A surface that mixes exposed aromatic and aliphatic side chains with charged ones poses an awkward chemical problem: a binder has to cover the greasy parts without burying a charge that has no partner. The surface here was a mostly helical face of 2-methylcitrate dehydratase from an Acidimicrobiaceae bacterium, and the binder was an antibody Fv. All the structures and binding effects below were predicted by computation, and none was measured.

Target sequence: MNEAIPVQPREIVDLVYRVARVDGLDHGDADLVARWVACEEMAGRSRLDEAVHAPAGLLGAARTADRRGETDPSTADGYRHATQHGLPIAPAQFSALYHSSKMFLVAETTLDEVER

Starting Fv: VH: DVQLQESGPSLVKPSQTLSLTCSVTGDSITYKAWSWIRKFPGNRLEYMGYVDFEGDTNYNPSLKSRISITRDTSKNQYYLDLNSVTTEDTATYYCANYGFDYWGQGTLVTVSA VL: DIVLTQSPATLSVTPGNSVSLSCRASQSVDILLHWYQQKSHESPRLLIKAASTLMSGIPSRFSGSGSGTDFTLSINSVETEDFGMYFCQQDFSLPFTFGGGTKLEIK

A model of the two together, with the target as the first chain:
């Protein structure tokens, strides 16, 4: 099945951010990688597999793009089309991204531990 | 564009089960996660729970013994069942995606004898 | 549960003036704090994602700032269409929670 699902650029940013945070990147680096990956997806260059497995390995390219002002999805070419139609993402790629991002969630028991 | 629409009864008697349907258009529910939220009189919003593509659910602990969220991918719909309702369950019920960036219009459900 | 405390509960403003709305979390939520507007008889509308990211189609007079526990939504030069309820929401940890809201009303 060559089925694709429509995914908003902000969904990619949200999920990649969480995956990067789980991998140990600080919030600034995670945000940068997430925004850059969304820009790359809009440009037809998928980085989702690398983002899921090794987001820190994307920092160099993301920082280079950032110095050029090319890490804001809202100003990238294709943003209007992507927000209207979604980006076509393979279900398996999206499922892997979502599943990995789920590991970010913090359980209520952390608050109890702090209070002790 | 993704659109969500709630449907179901507007009046439910105490001790009954509140059952709502969310119909989704513009995206398949099969590969994503979907939520229910409610707004009480007095403008308090409460996250109720979600169901994801693996069939896993998360429920607000305040509701966990009473709530069930299910889906039917062939109809592109997902559902809320809230058991044993009381007048304190009177609220406007919203369906929304997991990220809360698409919301249905909301449906007011009154629990009254 | 992470408690989000919004202040003030009600904010009266003359159109054209600027306002700031506060949301404080009972523990850190990093940047995973989001802002919604809800007008009478409408669904909530996402304005700001992840503390500071303005959503497509939202006027640039809206902005957000903060991280950790202290967050601010700012509206520069309030317009009559801006009156209504404003909520913050966190999705850092389960269960996801909302603030109690700030009502923005005409002075």
């Amino acid at each position: 099945m060559n089925e694709a699902i429509p995914v908003q650029p902000r969904e990619i940013v949200d999920l990649v951010y969480r995956v990067a945070r789980v991998d140990g990147l600080d919030h600034g680096d995670a945000d940068l990688v997430a925004r850059w990956v969304a820009c790359e997806e809009m440009a037809g260059r998928s980085r989702l597999d690398e983002a899921v497995h090794a987001p820190a390995g994307l920092l160099g390219a993301a920082r280079t793009a950032d110095r050029r002002g090319e890490t804001d999805p809202s100003t990238a070419d294709g943003y209007r089309h992507a927000t209207q139609h979604g980006l076509p993402i393979a279900p398996a790629q999206f499922s892997a991204l979502y599943h990995s991002s789920k590991m970010f969630l913090v359980a209520e028991t952390t608050l109890d531990e702090v209070e002790r | 564009d993704v659109q969500l629409q709630e449907s179901g009864p507007s009046l439910v008697k105490p001790s009954q089960t509140l059952s709502l349907t969310c119909s989704v258009t513009g995206d398949s529910i099969t590969y994503k996660a979907w939520s229910w939220i409610r707004k009480f009189p007095g403008n308090r919003l409460e996250y109720m729970g979600y169901v994801d593509f693996e069939g896993d659910t998360n429920y607000n602990p305040s509701l966990k013994s009473r709530i069930s969220i299910t889906r039917d991918t062939s109809k592109n719909q997902y559902y809320l069942d809230l058991n044993s309702v009381t007048t304190e369950d009177t609220a406007t019920y919203y369906c929304a995606n997991y990220g809360f960036d698409y919301w249905g219009q909301g449906t007011l459900v009154t629990v009254s004898a | 549960d992470i408690v989000l405390t919004q202040s003030p509960a009600t904010l009266s403003v003359t159109p054209g003036n600027s306002v700031s709305l506060s949301c404080r979390a009972s523990q850190s939520v990093d940047i995973l704090l989001h802002w919604y507007q809800q007008k009478s008889h409408e669904s909530p509308r996402l304005l700001i994602k992840a503390a500071s990211t303005l959503m497509s189609g939202i006027p640039s007079r809206f902005s957000g700032s903060g991280s950790g526990t202290d967050f601010t939504l700012s509206i520069n030069s309030v317009e009559t269409e801006d009156f209504g309820m404003y909520f913050c929401q966190q999705d850092f940890s389960l269960p996801f929670t909302f603030g109690g809201g700030t009502k923005l009303e005409i002075k």

Numbering runs sequentially along each chain, without an antibody numbering scheme. Binder residues carry VH or VL, and all others belong to the target. Each mutant was compared with its parent, the best design up to that point.

The first mutation was VL Phe92Tyr in CDR-L3, where the original ring lay against Phe104. It was predicted to weaken binding greatly. The mutant had no reliable docked arrangement, so there were no new contacts to inspect. Tyrosine adds only a hydroxyl, and my guess is that a rigid ring left that polar group little chance to find room or a partner.

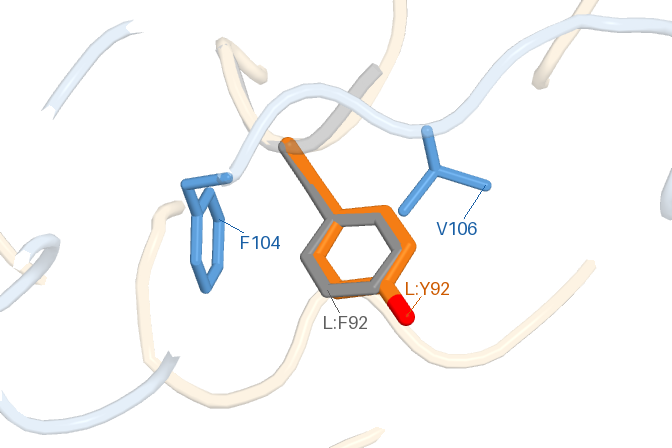
VL Phe92Tyr overlaid on the parent's pose near Phe104 and Val106, with the old side chain gray, the new one orange and target residues blue. Dashes in these pictures mark polar contacts in a single prediction; the text follows the consensus of the predictions, so the two can differ.

VH Tyr31Ile changed a CDR-H1 ring that rested on Ile5 and Pro91. In the prediction, this mutant underperformed the parent by a wide margin. The isoleucine made no consistent contact and the Fv shifted, taking VH Lys32 off Phe94 and VH Ala33 off Tyr98. A shorter, branched side chain probably could not span the patch as the ring had, however hydrophobic it was.

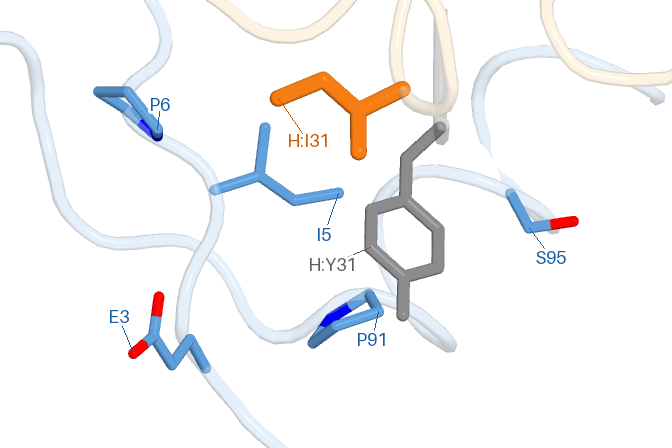
VH Tyr31Ile with Ile5, Pro6, Pro91 and Ser95 of the target.

VH Phe53Pro, in CDR-H2, replaced a ring that touched Ser95 and Tyr98. I'd call it a predicted winner for binding, and it became the parent. Proline kept the Tyr98 contact and gave up Ser95, while VL Ser56 gained a hydrogen bond to Thr83 and VL Phe92 reached Glu108. Proline offers a compact nonpolar surface and restricts the backbone, so it may have steadied the loop or let the whole Fv sit a little differently.

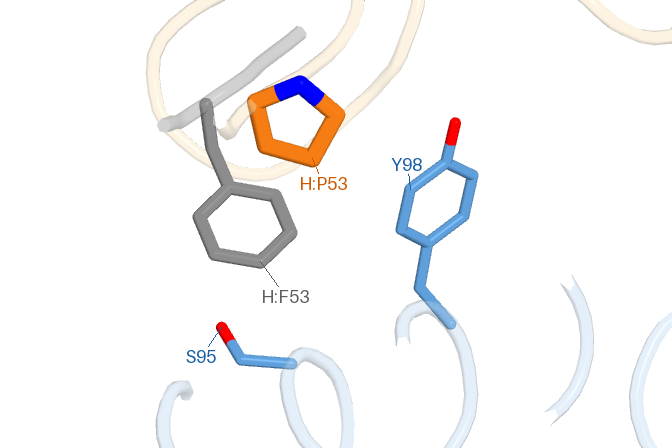
VH Phe53Pro beside target Ser95 and Tyr98.

VL Thr53Ser trimmed a methyl group from a CDR-L2 residue that had no regular contact with the target. Grafting it onto the parent left the modelled grip about the same, and it was not kept. Serine made no lasting contact either, so the methyl apparently contributed little.

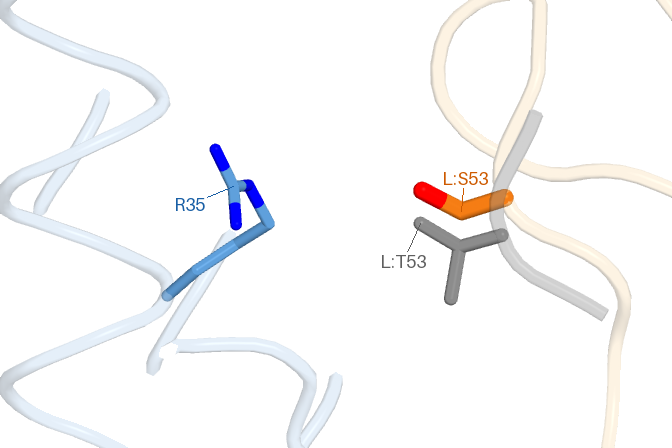
VL Thr53Ser shown with target Arg35.

VL Phe92Met returned to the CDR-L3 ring, which now touched both Phe104 and Glu108. Predicted affinity improved over the parent, and the mutation was carried forward alongside VH Pro53. Methionine held on to Phe104 but not Glu108. Elsewhere, VH Asp56 settled against Lys102, and VL Lys49 came near the similarly charged Arg10, which is hardly a benefit in itself. Taken with the tyrosine result, this suggested that a flexible chain adapted to Phe104 better than a rigid ring did.

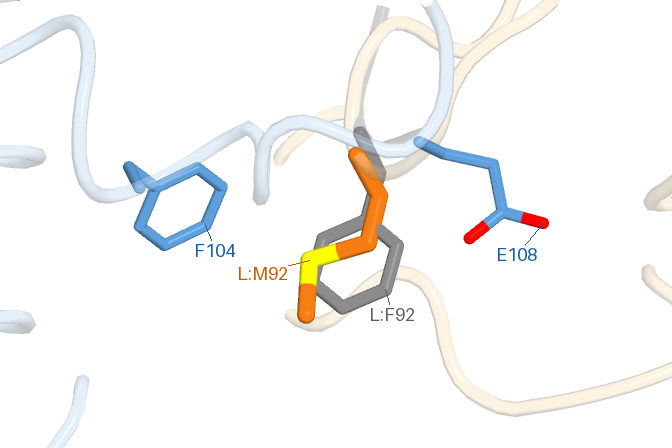
VL Phe92Met with target Phe104 and Glu108.

VH Lys32Phe altered a CDR-H1 residue that hydrogen-bonded to the Pro6 backbone, formed a salt bridge with Glu11 and leaned on Phe94. Computed binding weakened sharply, and no trustworthy pose emerged. Lysine pairs a greasy stem with a charged, hydrogen-bonding tip. Phenylalanine could imitate only the stem, and presumably left the nearby polar groups unsatisfied while adding bulk.

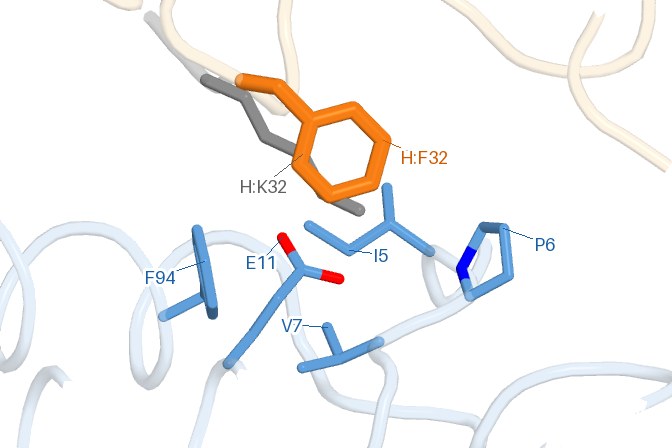
VH Lys32Phe overlaid on the parent's pose among target Ile5, Pro6, Val7, Glu11 and Phe94.

VH Ala33Ile enlarged the next residue along, whose methyl only grazed Tyr98 in this parent. The Fv bearing it was predicted to fall far short of the parent. Isoleucine did press against Tyr98, but VH Asp56 lost its close fit with Lys102, and VL Lys49 moved away from Arg10. Those changes do not fully explain so large a drop. Possibly the branched side chain crowded a spot sized for alanine, and in any case the extra contact was no guide to the outcome.

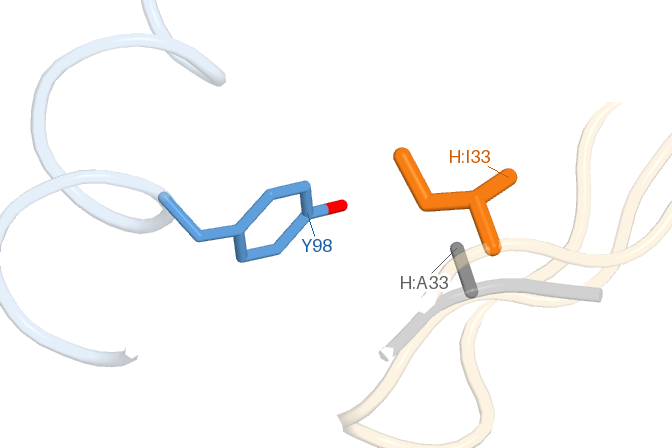
VH Ala33Ile next to target Tyr98.

VH Asp101His, in CDR-H3, replaced a carboxylate that lay against Arg10 and formed a salt bridge with it. On the prediction, I'd call this a heavy loser for binding. Histidine found no stable contact and the pose moved. VH Asp27 left Pro6, VH Asp52 lost its hydrogen bond to Tyr98, and VH Asp56 loosened from Lys102. A mostly neutral imidazole is a poor substitute for an acid next to arginine, and the spread of the losses suggested that this pair helped orient the Fv.

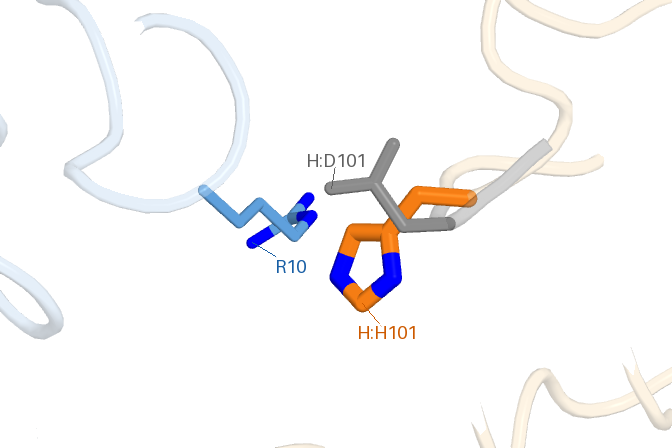
VH Asp101His facing target Arg10.

VH Gly99Phe put a large ring into CDR-H3, where glycine had merely brushed Arg10. Adding it left the expected grip essentially unchanged, so the parent stayed. The ring reached Glu11, Asp14 and Leu15, but the salt bridge from VH Lys32 to Glu11 disappeared. VL Ile31 also traded Tyr17 and Asp31 for His27. The new packing and the lost ion pair may have roughly cancelled.

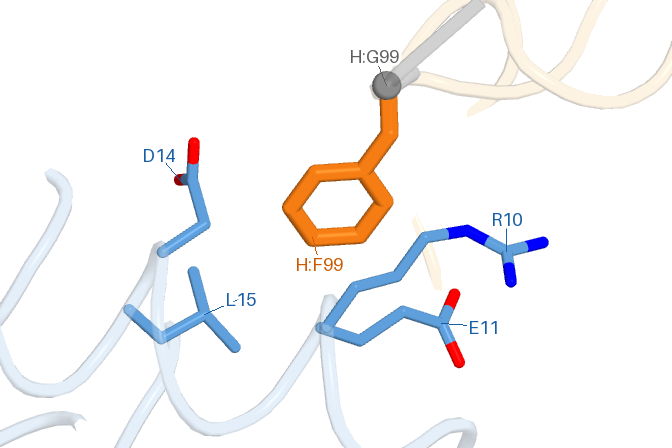
VH Gly99Phe with target Arg10, Glu11, Asp14 and Leu15.

VL Ile31Gly removed the CDR-L1 side chain that sat against target Tyr17 and Asp31. Affinity came out higher than the parent's in the model, and this became the new parent. Glycine made only glancing contact with His27, and VH Asp56 fitted less closely against Lys102, though their salt bridge survived. The contacts alone do not account for the gain. Perhaps a greasy group beside the Asp31 carboxylate had been costly, or glycine let the loop relax.

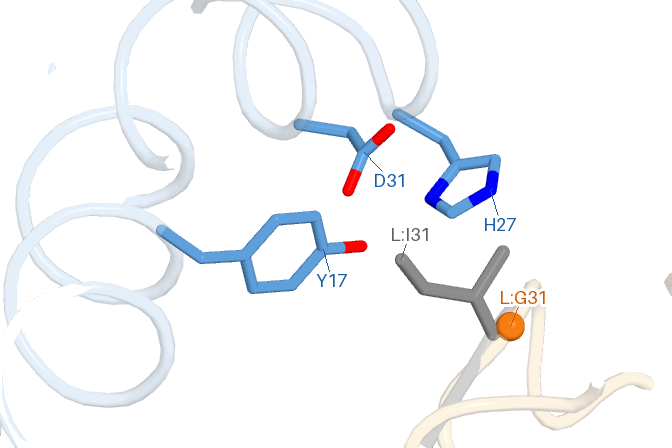
VL Ile31Gly near target Tyr17, His27 and Asp31.

VH Asp52Pro changed a CDR-H2 residue that nestled against Tyr98, hydrogen-bonded to it and paired with Lys102. It was predicted to weaken binding severely, and the complex could not be placed with confidence. Proline can supply neither of those polar side-chain interactions, and a second proline directly before VH Pro53 may also have distorted the loop.

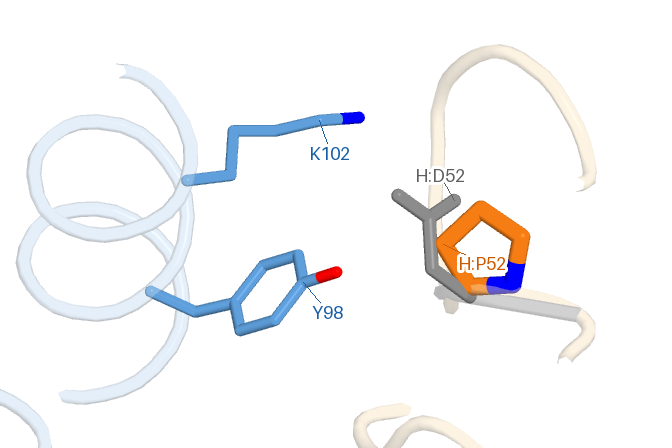
VH Asp52Pro overlaid on the parent's pose with target Tyr98 and Lys102.

VH Tyr102Phe took the hydroxyl off a CDR-H3 ring that had hydrogen-bonded to Arg10 in the starting design but by now only skimmed Gln8 and Arg10. This mutant performed like the parent in the prediction and was not adopted. Phenylalanine rested on Gln8. The hydroxyl seemed dispensable at this stage.

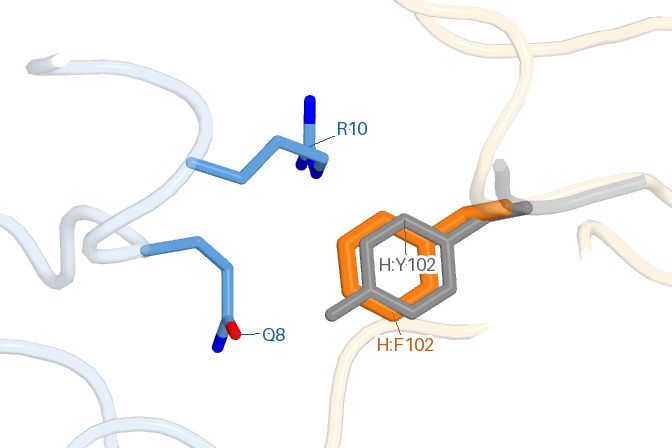
VH Tyr102Phe beside target Gln8 and Arg10.

VL Ser56Gly involved a CDR-L2 residue whose earlier hydrogen bond had faded to slight contact with Tyr79 and Thr83. I'd call it neutral for predicted binding, and the serine stayed. Glycine remained just within reach of Tyr79. This edge of the interface probably carried little load.

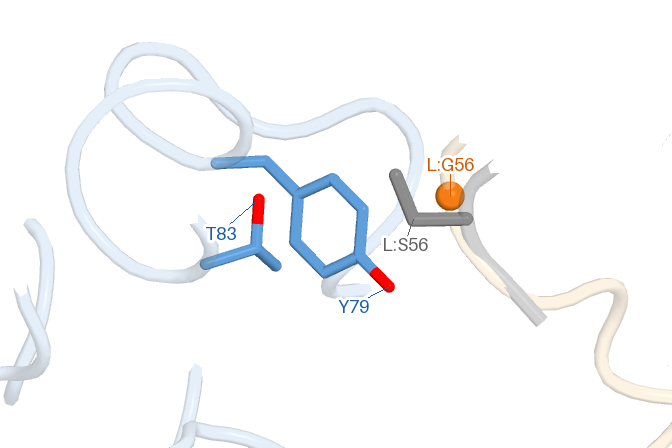
VL Ser56Gly with target Tyr79 and Thr83.

VH Tyr31Asp tried a small acid in place of the ring covering Ile5 and Pro91. Putting it into the parent loosened the modelled grip, and tyrosine was retained. Aspartate made only marginal contact with Ile5, Pro91 and Phe94. Since both a hydrophobic and a charged replacement had now lost ground, the ring's reach and broad face were the likeliest things missed.

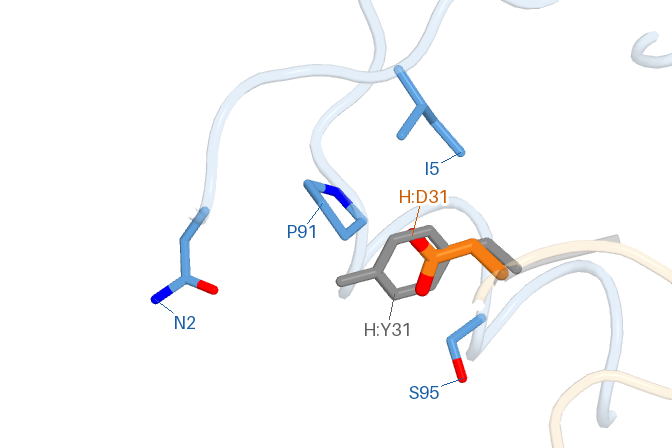
VH Tyr31Asp with target Asn2, Ile5, Pro91 and Ser95.

VH Pro53Phe restored the original residue where proline was touching Tyr98. Predicted affinity diminished versus the parent, so proline stayed. Phenylalanine again contacted Ser95 and Tyr98, and VH Tyr98 came up against target Tyr98. Proline had therefore come out ahead in both backgrounds despite touching less locally, which pointed toward loop shape as the reason.

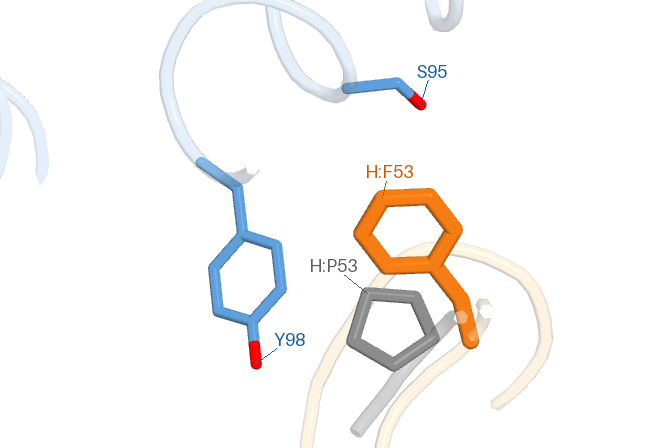
VH Pro53Phe alongside target Ser95 and Tyr98.

VL Met92Lys put a charge on the flexible chain lying against Phe104. It had no appreciable effect on computed binding, and methionine was kept. Lysine maintained the Phe104 contact and also reached Glu108, forming a salt bridge. That fitted the idea that this position suited a long, unbranched chain, with the ion pair perhaps only repaying the cost of partly desolvating the charges.

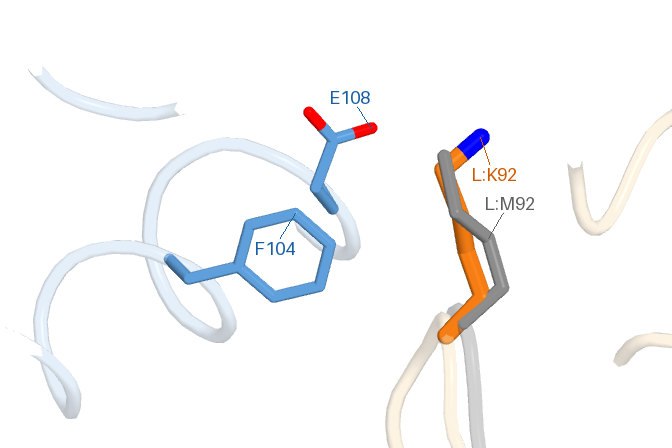
VL Met92Lys with target Phe104 and Glu108.

The best design overall carried VH Phe53Pro, VL Phe92Met and VL Ile31Gly. It was predicted to bind far better than the starting Fv, with a confidently modelled interface.

Final Fv: VH: DVQLQESGPSLVKPSQTLSLTCSVTGDSITYKAWSWIRKFPGNRLEYMGYVDPEGDTNYNPSLKSRISITRDTSKNQYYLDLNSVTTEDTATYYCANYGFDYWGQGTLVTVSA VL: DIVLTQSPATLSVTPGNSVSLSCRASQSVDGLLHWYQQKSHESPRLLIKAASTLMSGIPSRFSGSGSGTDFTLSINSVETEDFGMYFCQQDMSLPFTFGGGTKLEIK

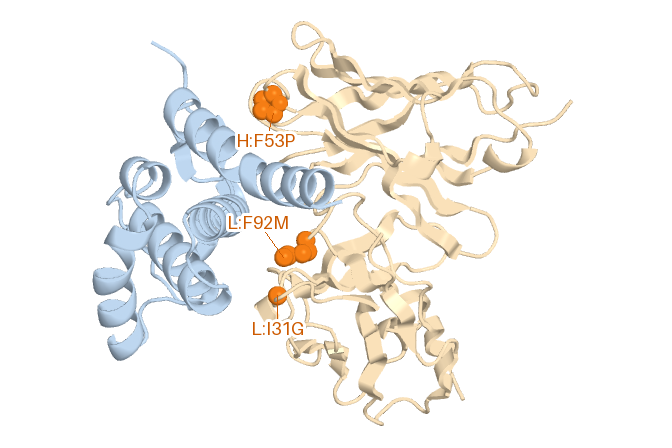
The whole final complex, with the target pale blue, the Fv pale orange and the side chains that differ from the start as orange spheres.

For this target, the predictions favored keeping a set of matched polar anchors: VH Asp101 against Arg10, VH Asp52 against Tyr98 and Lys102, and VH Lys32 against Glu11, the Pro6 backbone and Phe94. VH Glu54 and VH Asp56 also paired with Lys102, VL Asp30 with Arg21 and VL Asp91 with Arg18, although those positions were never varied.

On the nonpolar patches, they favored a broad aromatic ring at VH 31 over Ile5 and Pro91, and compact residues beside Tyr98, namely alanine at VH 33 and proline at VH 53. Phe104 was best served by a flexible methionine or lysine at VL 92, and glycine beat isoleucine at VL 31 near Tyr17, His27 and Asp31. VL Leu32, VL Leu94 and VL Phe96 supplied further, untested cover across Tyr17, Phe104 and Leu105.

The changes to avoid, by these predictions, were removing the charged anchors, shortening VH Tyr31, enlarging VH Ala33 and putting tyrosine at VL 92. Small changes at VL 53, VL 56 and VH 102 made little difference, as did a ring at VH 99, and added contact alone was a poor sign of stronger predicted binding.